Engineer: A tryptophan on a loop, near an arginine and a threonine, marks this site. The target is an antirepressor protein C-terminal domain-containing protein from a termite gut metagenome, and the binder is a nanobody, numbered sequentially rather than by an antibody scheme.

Target: METGITLQQMDALKCAIGYRPYRVENGIHVSTRNWCGYRQEMPFWEDLVVKGYATKRLHRLFNETVYSLSESGIKYLENVLSVKIKIS

Starting nanobody: QVQLVESGGGLVQAGGSLRLSCAASGASLDNYVMTWFRQAPGKEREFVAAVNASGDRTTYLPSVKGRFTISRDNAKNTVYLQMSSLKPEDTAVYYCGGEAVYSSKGGEFQDYWGQGTQVTVSS

Co-folded model of the target and the binder:
């Protein structure tokens, strides 16, 4: 399944996992996060959810929409960046 | 795994101040909404304060707003509750808790609780 995403969406995926090229060691990026939180739903993230690259959750205490990369989103990002991504 | 350890409780006179600390190990607090609860003898656990994972939003129990301040120090992996203008009604065991904003494994969100620290406010 191949669906195009925007540069904004690509940046969002990288940001959610805290991607930093200098942290890649032996082809592996170890990420200590997998989320971005907003005060409302964000259309560019909602599109990623529809495409299966992200999931969302409402965190009710602050009424924040939290987006995270799905397993498919991680694999998509791995292919684009030519790295393995480990979420710890 | 995540462990939370509270400290800083004690006996204090009404009108006094205390600073509670909640030190985390086993994971970065960056991924957690952090909350303080309290429980007095014979009462149910009561929400006191929370700070979101990004650290830019806080919320408080109305009766402590203006007197208590929650904060987080990511460098020390620690959350604080600064309590001032303490009243006898604030006497309780204070617990910190963390609610994950994402699931890193297994698809389940895992919440954590500390063991608590006693705060006693005498009149």
């Amino acid at each position: 399944m191949e669906t195009g995403i925007t540069l904004q969406q690509m940046d969002a995926l990288k940001c959610a996992i805290g991607y930093r090229p200098y942290r890649v060691e032996n082809g592996i990026h170890v990420s200590t996060r997998n989320w971005c939180g907003y005060r409302q739903e964000m259309p560019f993230w909602e599109d990623l959810v529809v495409k299966g690259y992200a999931t969302k959750r409402l965190h009710r205490l602050f009424n924040e929409t939290v987006y995270s990369l799905s397993e498919s989103g991680i694999k998509y990002l791995e292919n684009v960046l030519s790295v393995k991504i480990k979420i710890s | 795994q995540v462990q939370l350890v509270e400290s800083g409780g004690g006996l204090v006179q009404a009108g006094g101040s205390l600073r509670l600390s909640c030190a985390a190990s086993g994971a970065s607090l960056d991924n957690y909404v952090m909350t303080w609860f309290r429980q007095a003898p014979g009462k149910e656990r009561e929400f006191v304060a929370a700070v979101n994972a990004s650290g830019d939003r806080t919320t408080y129990l109305p009766s402590v707003k203006g007197r208590f301040t929650i904060s987080r120090d990511n460098a020390k992996n620690t959350v604080y509750l600064q309590m001032s203008s303490l009243k006898p009604e604030d006497t309780a065991v204070y617990y910190c808790g963390g609610e994950a904003v994402y699931s890193s494994k297994g698809g389940e969100f895992q919440d954590y609780w500390g063991q608590g620290t006693q705060v006693t406010v005498s009149s």

Analyst: Structures and outcomes alike are computed, not measured, with binding changes reflecting how a structure prediction model scores each variant's interface.

Engineer: Every mutation is in the nanobody. What comes of glutamate in place of Asp30 and tryptophan in place of Tyr102?

Analyst: The modelled interface improves greatly, and this becomes the running best. In CDR1, Asp30 only grazes the target's Trp35, whereas the longer glutamate hydrogen-bonds to target Thr32 and forms a salt bridge with Arg33. In CDR3, tryptophan gives up tyrosine's hydrogen bond to the Thr32 backbone but spreads across the target's Thr32 to Trp35 and reaches Ile87. Either mutation could be responsible.

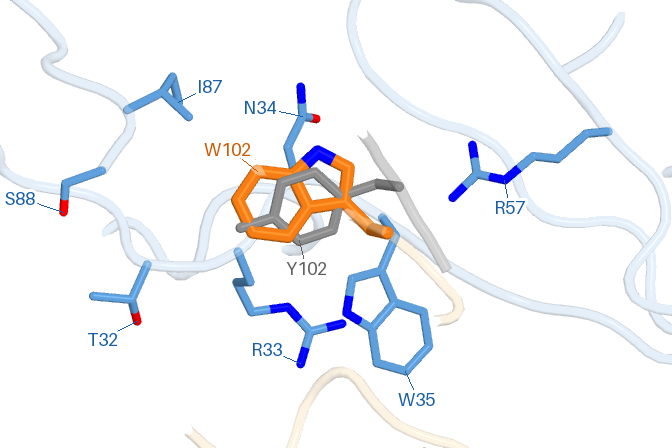
Tryptophan in place of Tyr102 near target Thr32 to Trp35 and Ile87, with the old side chain gray, the new orange and target residues blue. Only one of the repeated predictions is pictured each time, with dashes for its possible hydrogen bonds; a bond that most other predictions lack is treated as absent in the text.

Engineer: Next, glutamine in place of Thr35, alanine in place of Asn52, aspartate in place of Glu99 and valine in place of Phe109?

Analyst: The set is predicted to be harmful. Gln35 gains packing on target Leu61, but Ala52 cannot keep the hydrogen bond to target Glu64, Asp99 scarcely reaches target His59, and Val109 leaves the target's Arg57. Shorter side chains probably cost more than glutamine adds.

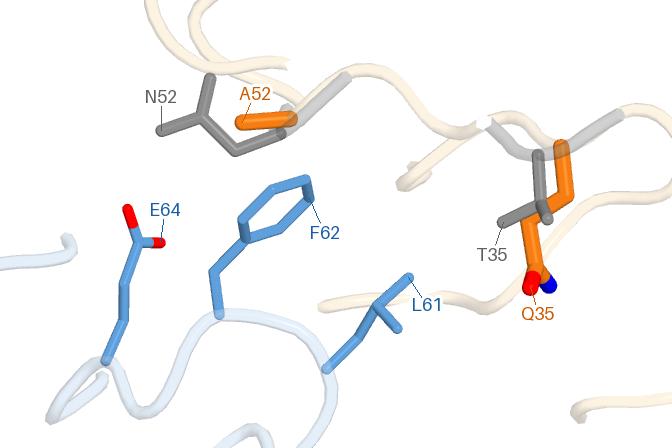
Alanine in place of Asn52 and glutamine in place of Thr35, with target Leu61, Phe62 and Glu64.

Engineer: Alanine in place of Val33, with proline in place of Thr59?

Analyst: That is inferior by the score. Valine lies against both His59 and Phe62 of the target, while alanine keeps only Phe62. Proline adds contact with target Leu61, but the binder's Arg57 loses its salt bridge to target Glu64.

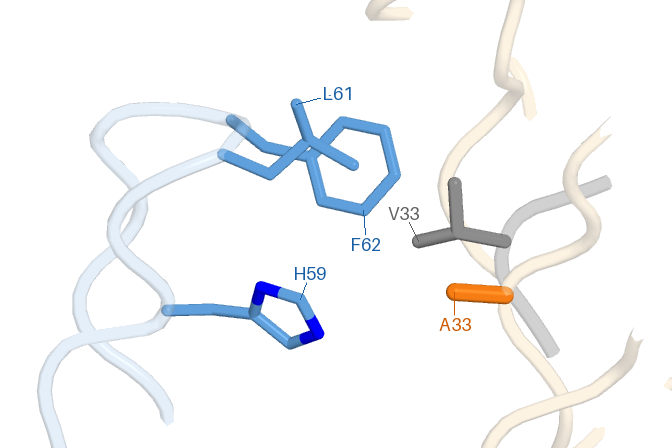
Alanine in place of Val33, with target His59, Leu61 and Phe62.

Engineer: What about phenylalanine in place of Val51 and aspartate in place of Val101?

Analyst: A much weaker binder is expected, and its placement is too uncertain to read contacts. Val101 normally nestles against target Trp35 and His59, where burying a charge could be costly, though the bulky Phe51 may also matter.

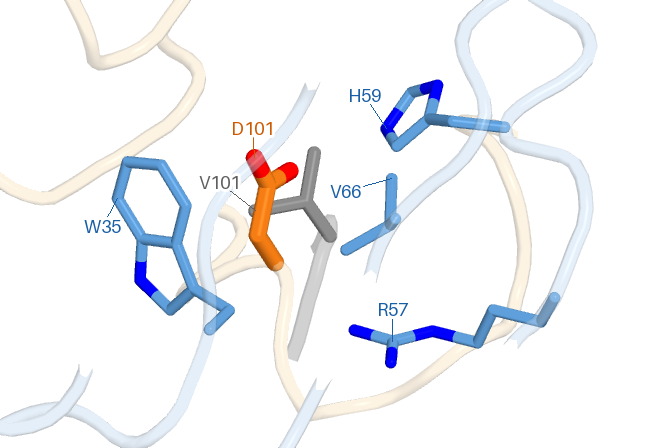
Aspartate in place of Val101, with target Trp35, Arg57, His59 and Val66.

Engineer: Aspartate in place of Asn31, valine in place of Thr59, leucine in place of Val101 and aspartate in place of Glu108?

Analyst: The modelled interface deteriorates sharply. Asp31 keeps the hydrogen bond to target Trp35 but loses the one to the Thr32 backbone, plausibly because it lacks asparagine's amide donor. Leu101 loses target His59 and its backbone bond to target Arg57. Val59 adds packing on target Leu61, and position 108 makes no lasting contact either way.

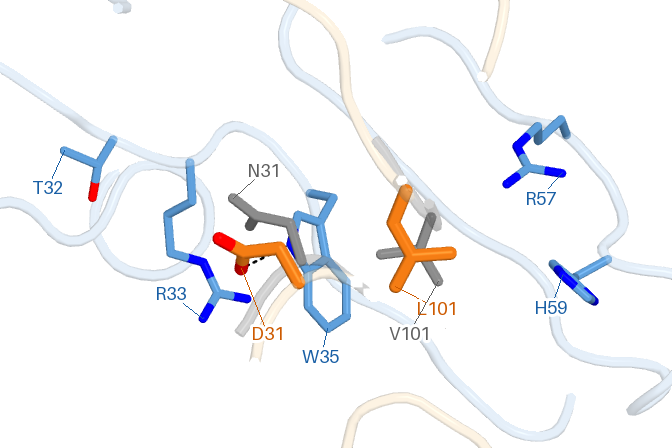
Leucine in place of Val101 and aspartate in place of Asn31, with target Thr32, Arg33, Trp35, Arg57 and His59.

Engineer: Phenylalanine in place of Asn31 and leucine in place of Ala100?

Analyst: These are predicted to be very harmful, leaving no reliable binding arrangement. Phenylalanine cannot supply asparagine's hydrogen bonds, and leucine may crowd the space near target His59.

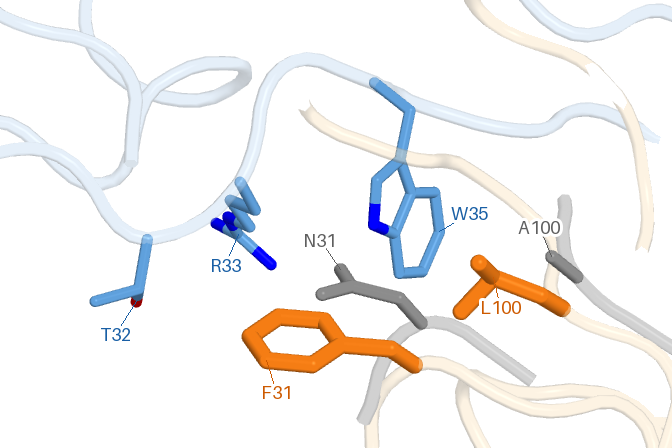
Phenylalanine in place of Asn31 and leucine in place of Ala100, with target Thr32, Arg33 and Trp35.

Engineer: And threonine in place of Ser104 alone?

Analyst: It is expected to be a weaker binder. Serine rests against the target's Ser88, and threonine loses that contact, perhaps because its extra methyl fits poorly.

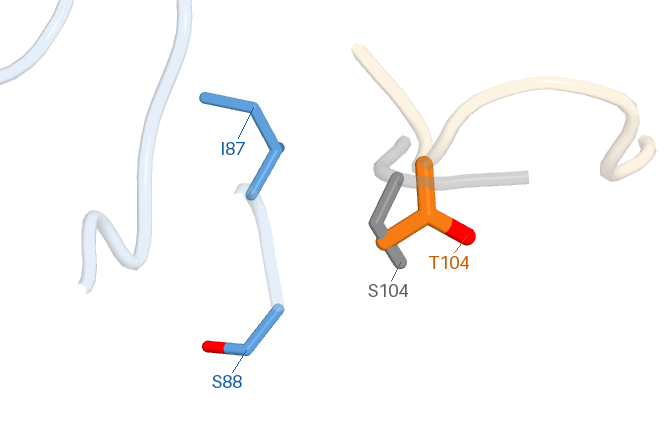
Threonine in place of Ser104, with target Ile87 and Ser88.

Engineer: Isoleucine in place of the binder's Arg57?

Analyst: The modelled interface deteriorates. This CDR2 arginine hydrogen-bonds to the target's Phe62 backbone and pairs with Glu64. Isoleucine keeps the packing and removes a like charge near target Arg39, yet makes neither polar bond, so those bonds seem worth the repulsion.

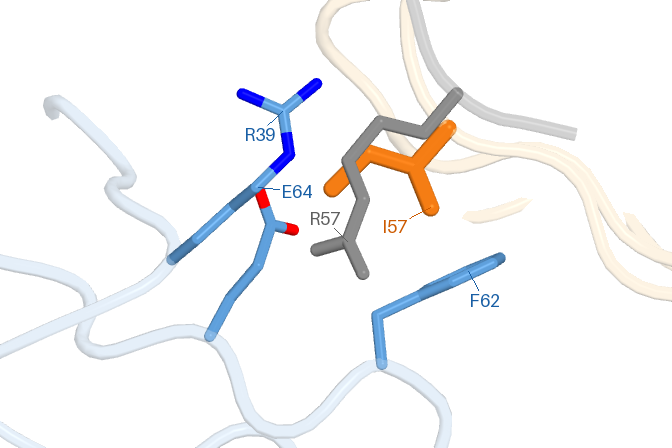
Isoleucine in place of binder Arg57, with target Arg39, Phe62 and Glu64.

Engineer: How do leucine in place of Ser54 and valine in place of Phe109 fare?

Analyst: They are far inferior by the score. Leu54 gains packing on target Trp35, but Val109 barely reaches the target's Arg57, and binder Ser104 leaves target Ser88. A flat ring may suit arginine's planar end better, though neither mutation is isolated.

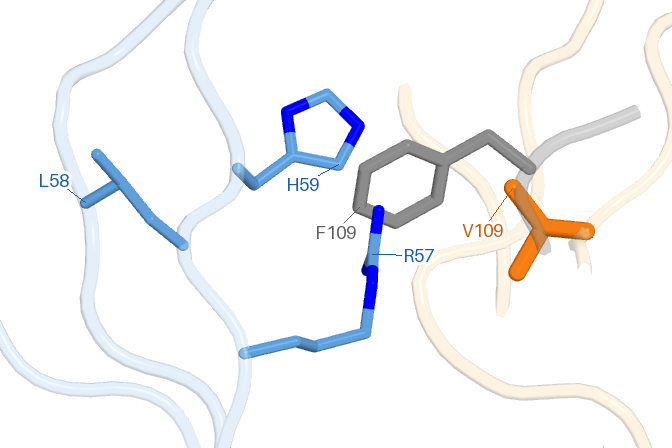
Valine in place of Phe109, with target Arg57, Leu58 and His59.

Engineer: Isoleucine in place of Asn31, serine in place of Asn52, isoleucine in place of Val101 and aspartate in place of Trp102?

Analyst: This is expected to be a far weaker binder, and the model cannot place it with confidence. All the replaced residues touch the target. Losing Asn31's amide and Trp102's broad ring are both plausible causes.

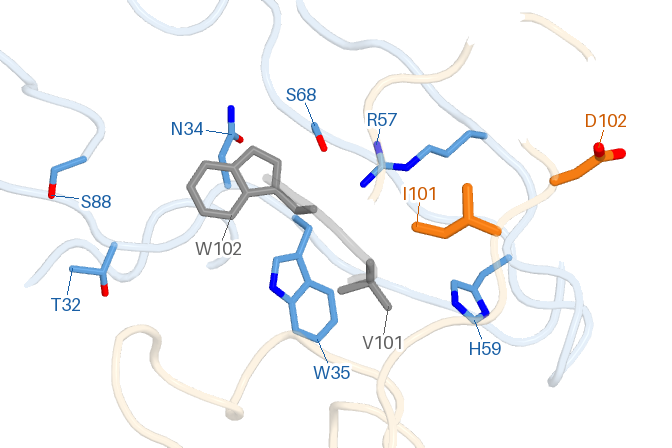
Aspartate in place of Trp102 and isoleucine in place of Val101, with target residues including Asn34, Trp35 and His59.

Engineer: What does leucine in place of Glu30 do?

Analyst: It is predicted to be harmful. The hydrogen bond to target Thr32 and the salt bridge to Arg33 vanish, leaving a glancing touch on Trp35. As the only mutation, it suggests glutamate's polar contacts matter.

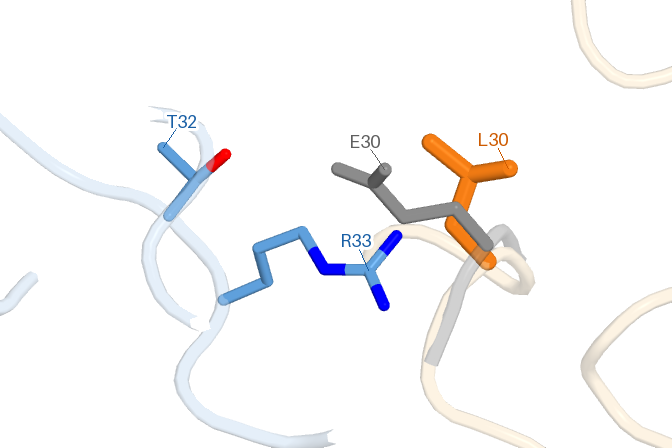
Leucine in place of Glu30, with target Thr32 and Arg33.

Engineer: Alanine in place of Val33, aspartate in place of Arg57, isoleucine in place of Thr58 and leucine in place of Phe109?

Analyst: The combination is inferior by the score. Asp57 forms a salt bridge with target Arg39 but gives up the bonds to Glu64 and the Phe62 backbone. Ala33 again loses target His59, while Ile58 and Leu109 keep much the same contacts. The new charge pair apparently fails to cover the losses.

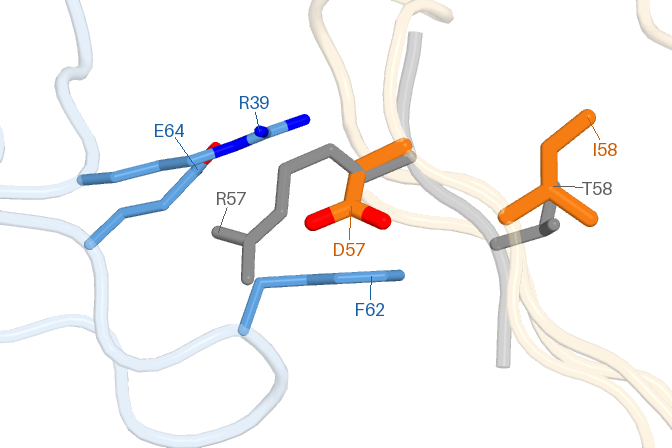
Aspartate in place of binder Arg57 and isoleucine in place of Thr58, with target Arg39, Phe62 and Glu64.

Engineer: Serine in place of Glu99?

Analyst: That is predicted to be helpful, and it becomes the running best. Glutamate just leans on target His59, whereas serine hydrogen-bonds to it, as does the backbone of binder Ala100. Binder Val33 also reaches target Leu61. A small hydroxyl may let the loop settle more snugly.

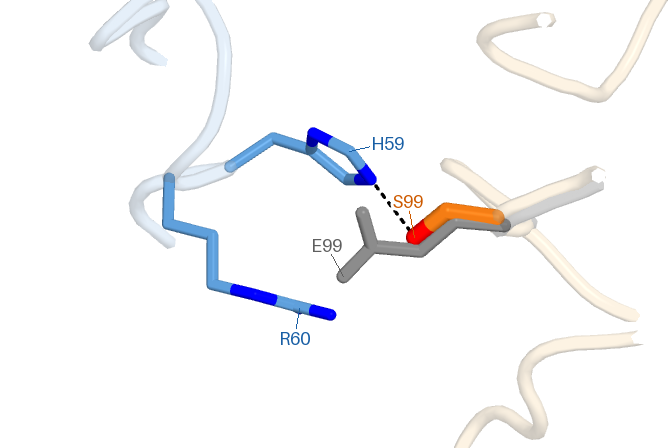
Serine in place of Glu99, with target His59 and Arg60.

Engineer: Isoleucine in place of Leu29, asparagine in place of Ser54, tyrosine in place of Phe109 and lysine in place of Gln110?

Analyst: The modelled interface improves, so all four join the running best. Where serine only brushes target Trp35, Asn54 packs against it and hydrogen-bonds to the Gly37 backbone. Tyr109 keeps a ring on target Arg57, and positions 29 and 110 make no stable contact. Asn54 is the likeliest contributor, but no trial isolates it.

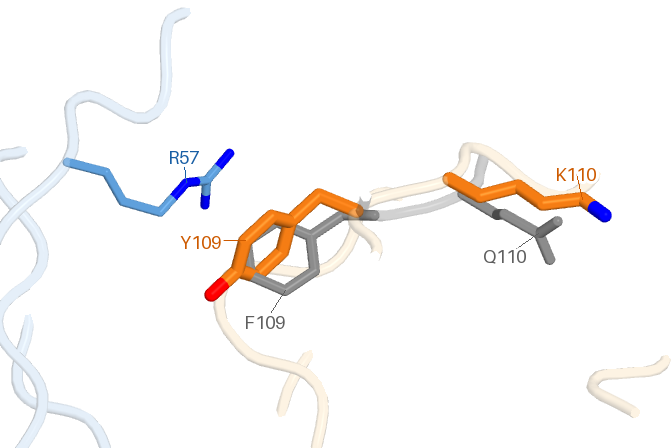
Tyrosine in place of Phe109 and lysine in place of Gln110, with target Arg57.

Engineer: Serine in place of Ala53, tyrosine in place of Asn54, arginine in place of Thr59 and isoleucine in place of Tyr109?

Analyst: A weaker binder is expected. Ser53 and Tyr54 preserve their predecessors' contacts, and Arg59 adds a hydrogen bond to the target's Leu61 backbone. However, Ile109 hardly meets target Arg57, and binder Glu30 loses its bond to target Thr32, which may outweigh the gain.

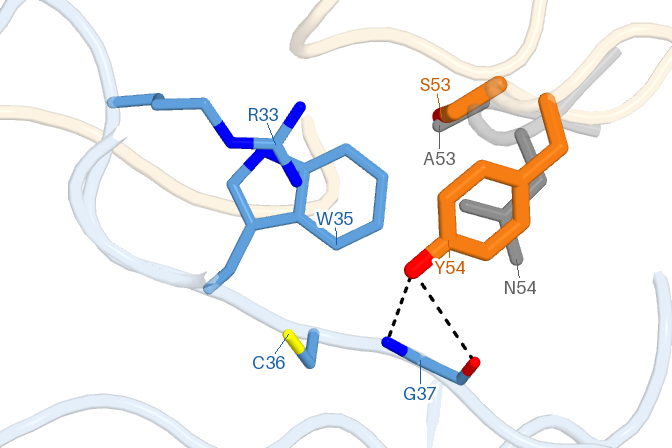
Tyrosine in place of Asn54 and serine in place of Ala53, with target Arg33, Trp35, Cys36 and Gly37.

Engineer: Histidine in place of Asn52, proline in place of Ser99, lysine in place of Ala100 and tyrosine in place of Trp102?

Analyst: The result is far inferior by the score, with no trustworthy structure for the complex. Proline removes the hydroxyl that bonds to target His59, and lysine could bring positive charge near target Arg57. Tyr102 works in the starting model, so it is unlikely to be the sole cause.

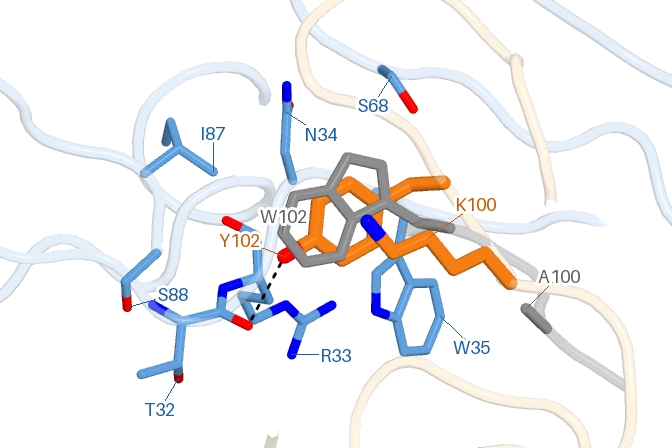
Tyrosine in place of Trp102 and lysine in place of Ala100, with target residues including Thr32 to Trp35 and Ile87.

Engineer: Isoleucine in place of Asn31, with glycine in place of Ala100?

Analyst: The modelled interface deteriorates severely, and the docking is again uncertain. Isoleucine cannot hydrogen-bond to target Thr32 or Trp35, and glycine may loosen CDR3. Every variant replacing Asn31 fares much worse, though always alongside other mutations.

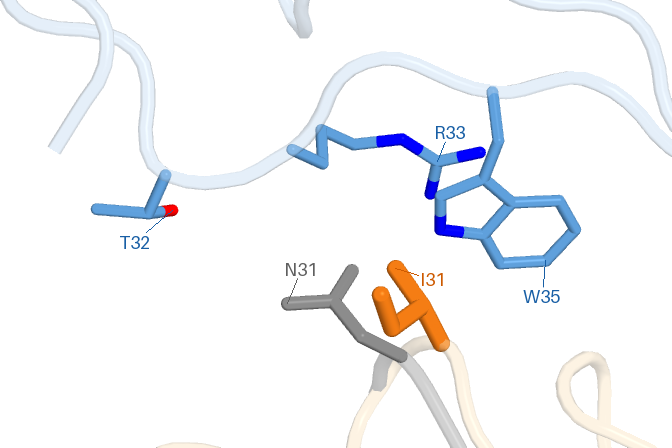
Isoleucine in place of Asn31, with target Thr32, Arg33 and Trp35.

Engineer: Alanine in place of Ser103?

Analyst: It is predicted to be harmless, with no clear gain, so the running best stands. Neither side chain holds a contact with the target.

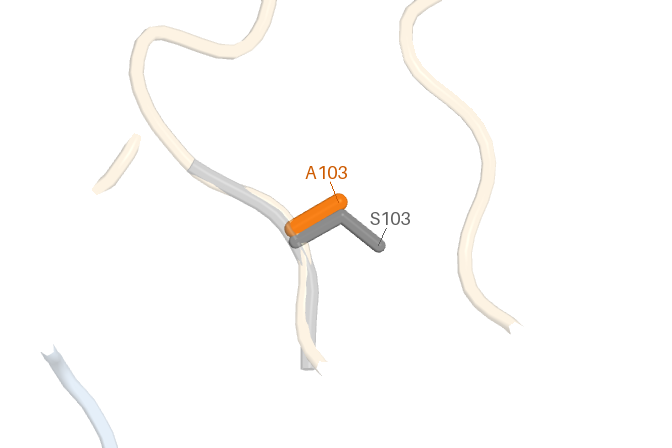
Alanine in place of Ser103, with no target residue close enough to draw.

Engineer: Arginine in place of Lys105?

Analyst: The modelled interface is about unchanged, and lysine stays. The charge is conserved, and neither residue engages the target steadily.

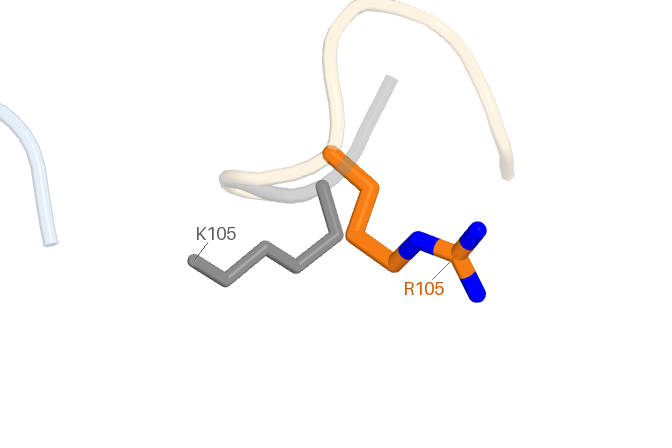
Arginine in place of Lys105, with no target residue close enough to draw.

Engineer: Which design is best overall?

Analyst: The one carrying Ile29, Glu30, Asn54, Ser99, Trp102, Tyr109 and Lys110. It has a confidently modelled interface and is expected to be a much stronger binder than the start.

Final nanobody: QVQLVESGGGLVQAGGSLRLSCAASGASIENYVMTWFRQAPGKEREFVAAVNANGDRTTYLPSVKGRFTISRDNAKNTVYLQMSSLKPEDTAVYYCGGSAVWSSKGGEYKDYWGQGTQVTVSS

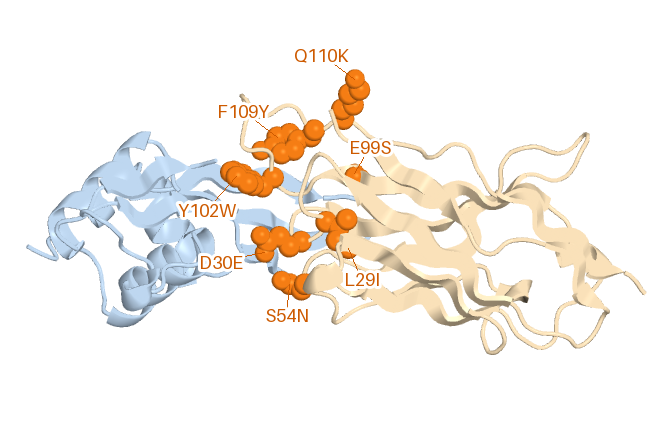
The final complex, with the target pale blue, the binder pale orange and side chains differing from the start as orange spheres.

Engineer: So what does this target want?

Analyst: Around the target's Thr32 to Gly37, the predictions favor glutamate at binder position 30, hydrogen-bonding amides at 31 and 54, and tryptophan's broad ring at 102. Near target His59, they favor compact valines at 33 and 101, serine at 99 and alanine at 100. The target's Phe62 and Glu64 suit binder Asn52 and Arg57, its own Arg57 seems to prefer an aromatic at 109, and its Ser88 suits serine at 104.

The evidence is clearest at binder positions 30, 57, 99 and 104, where mutations stand alone. The predictions argue against trading polar bonds for hydrophobic side chains at 30, 31 or 57 and, more tentatively, against an acid at 101 or 102, bulk at 100 or losing the ring at 109.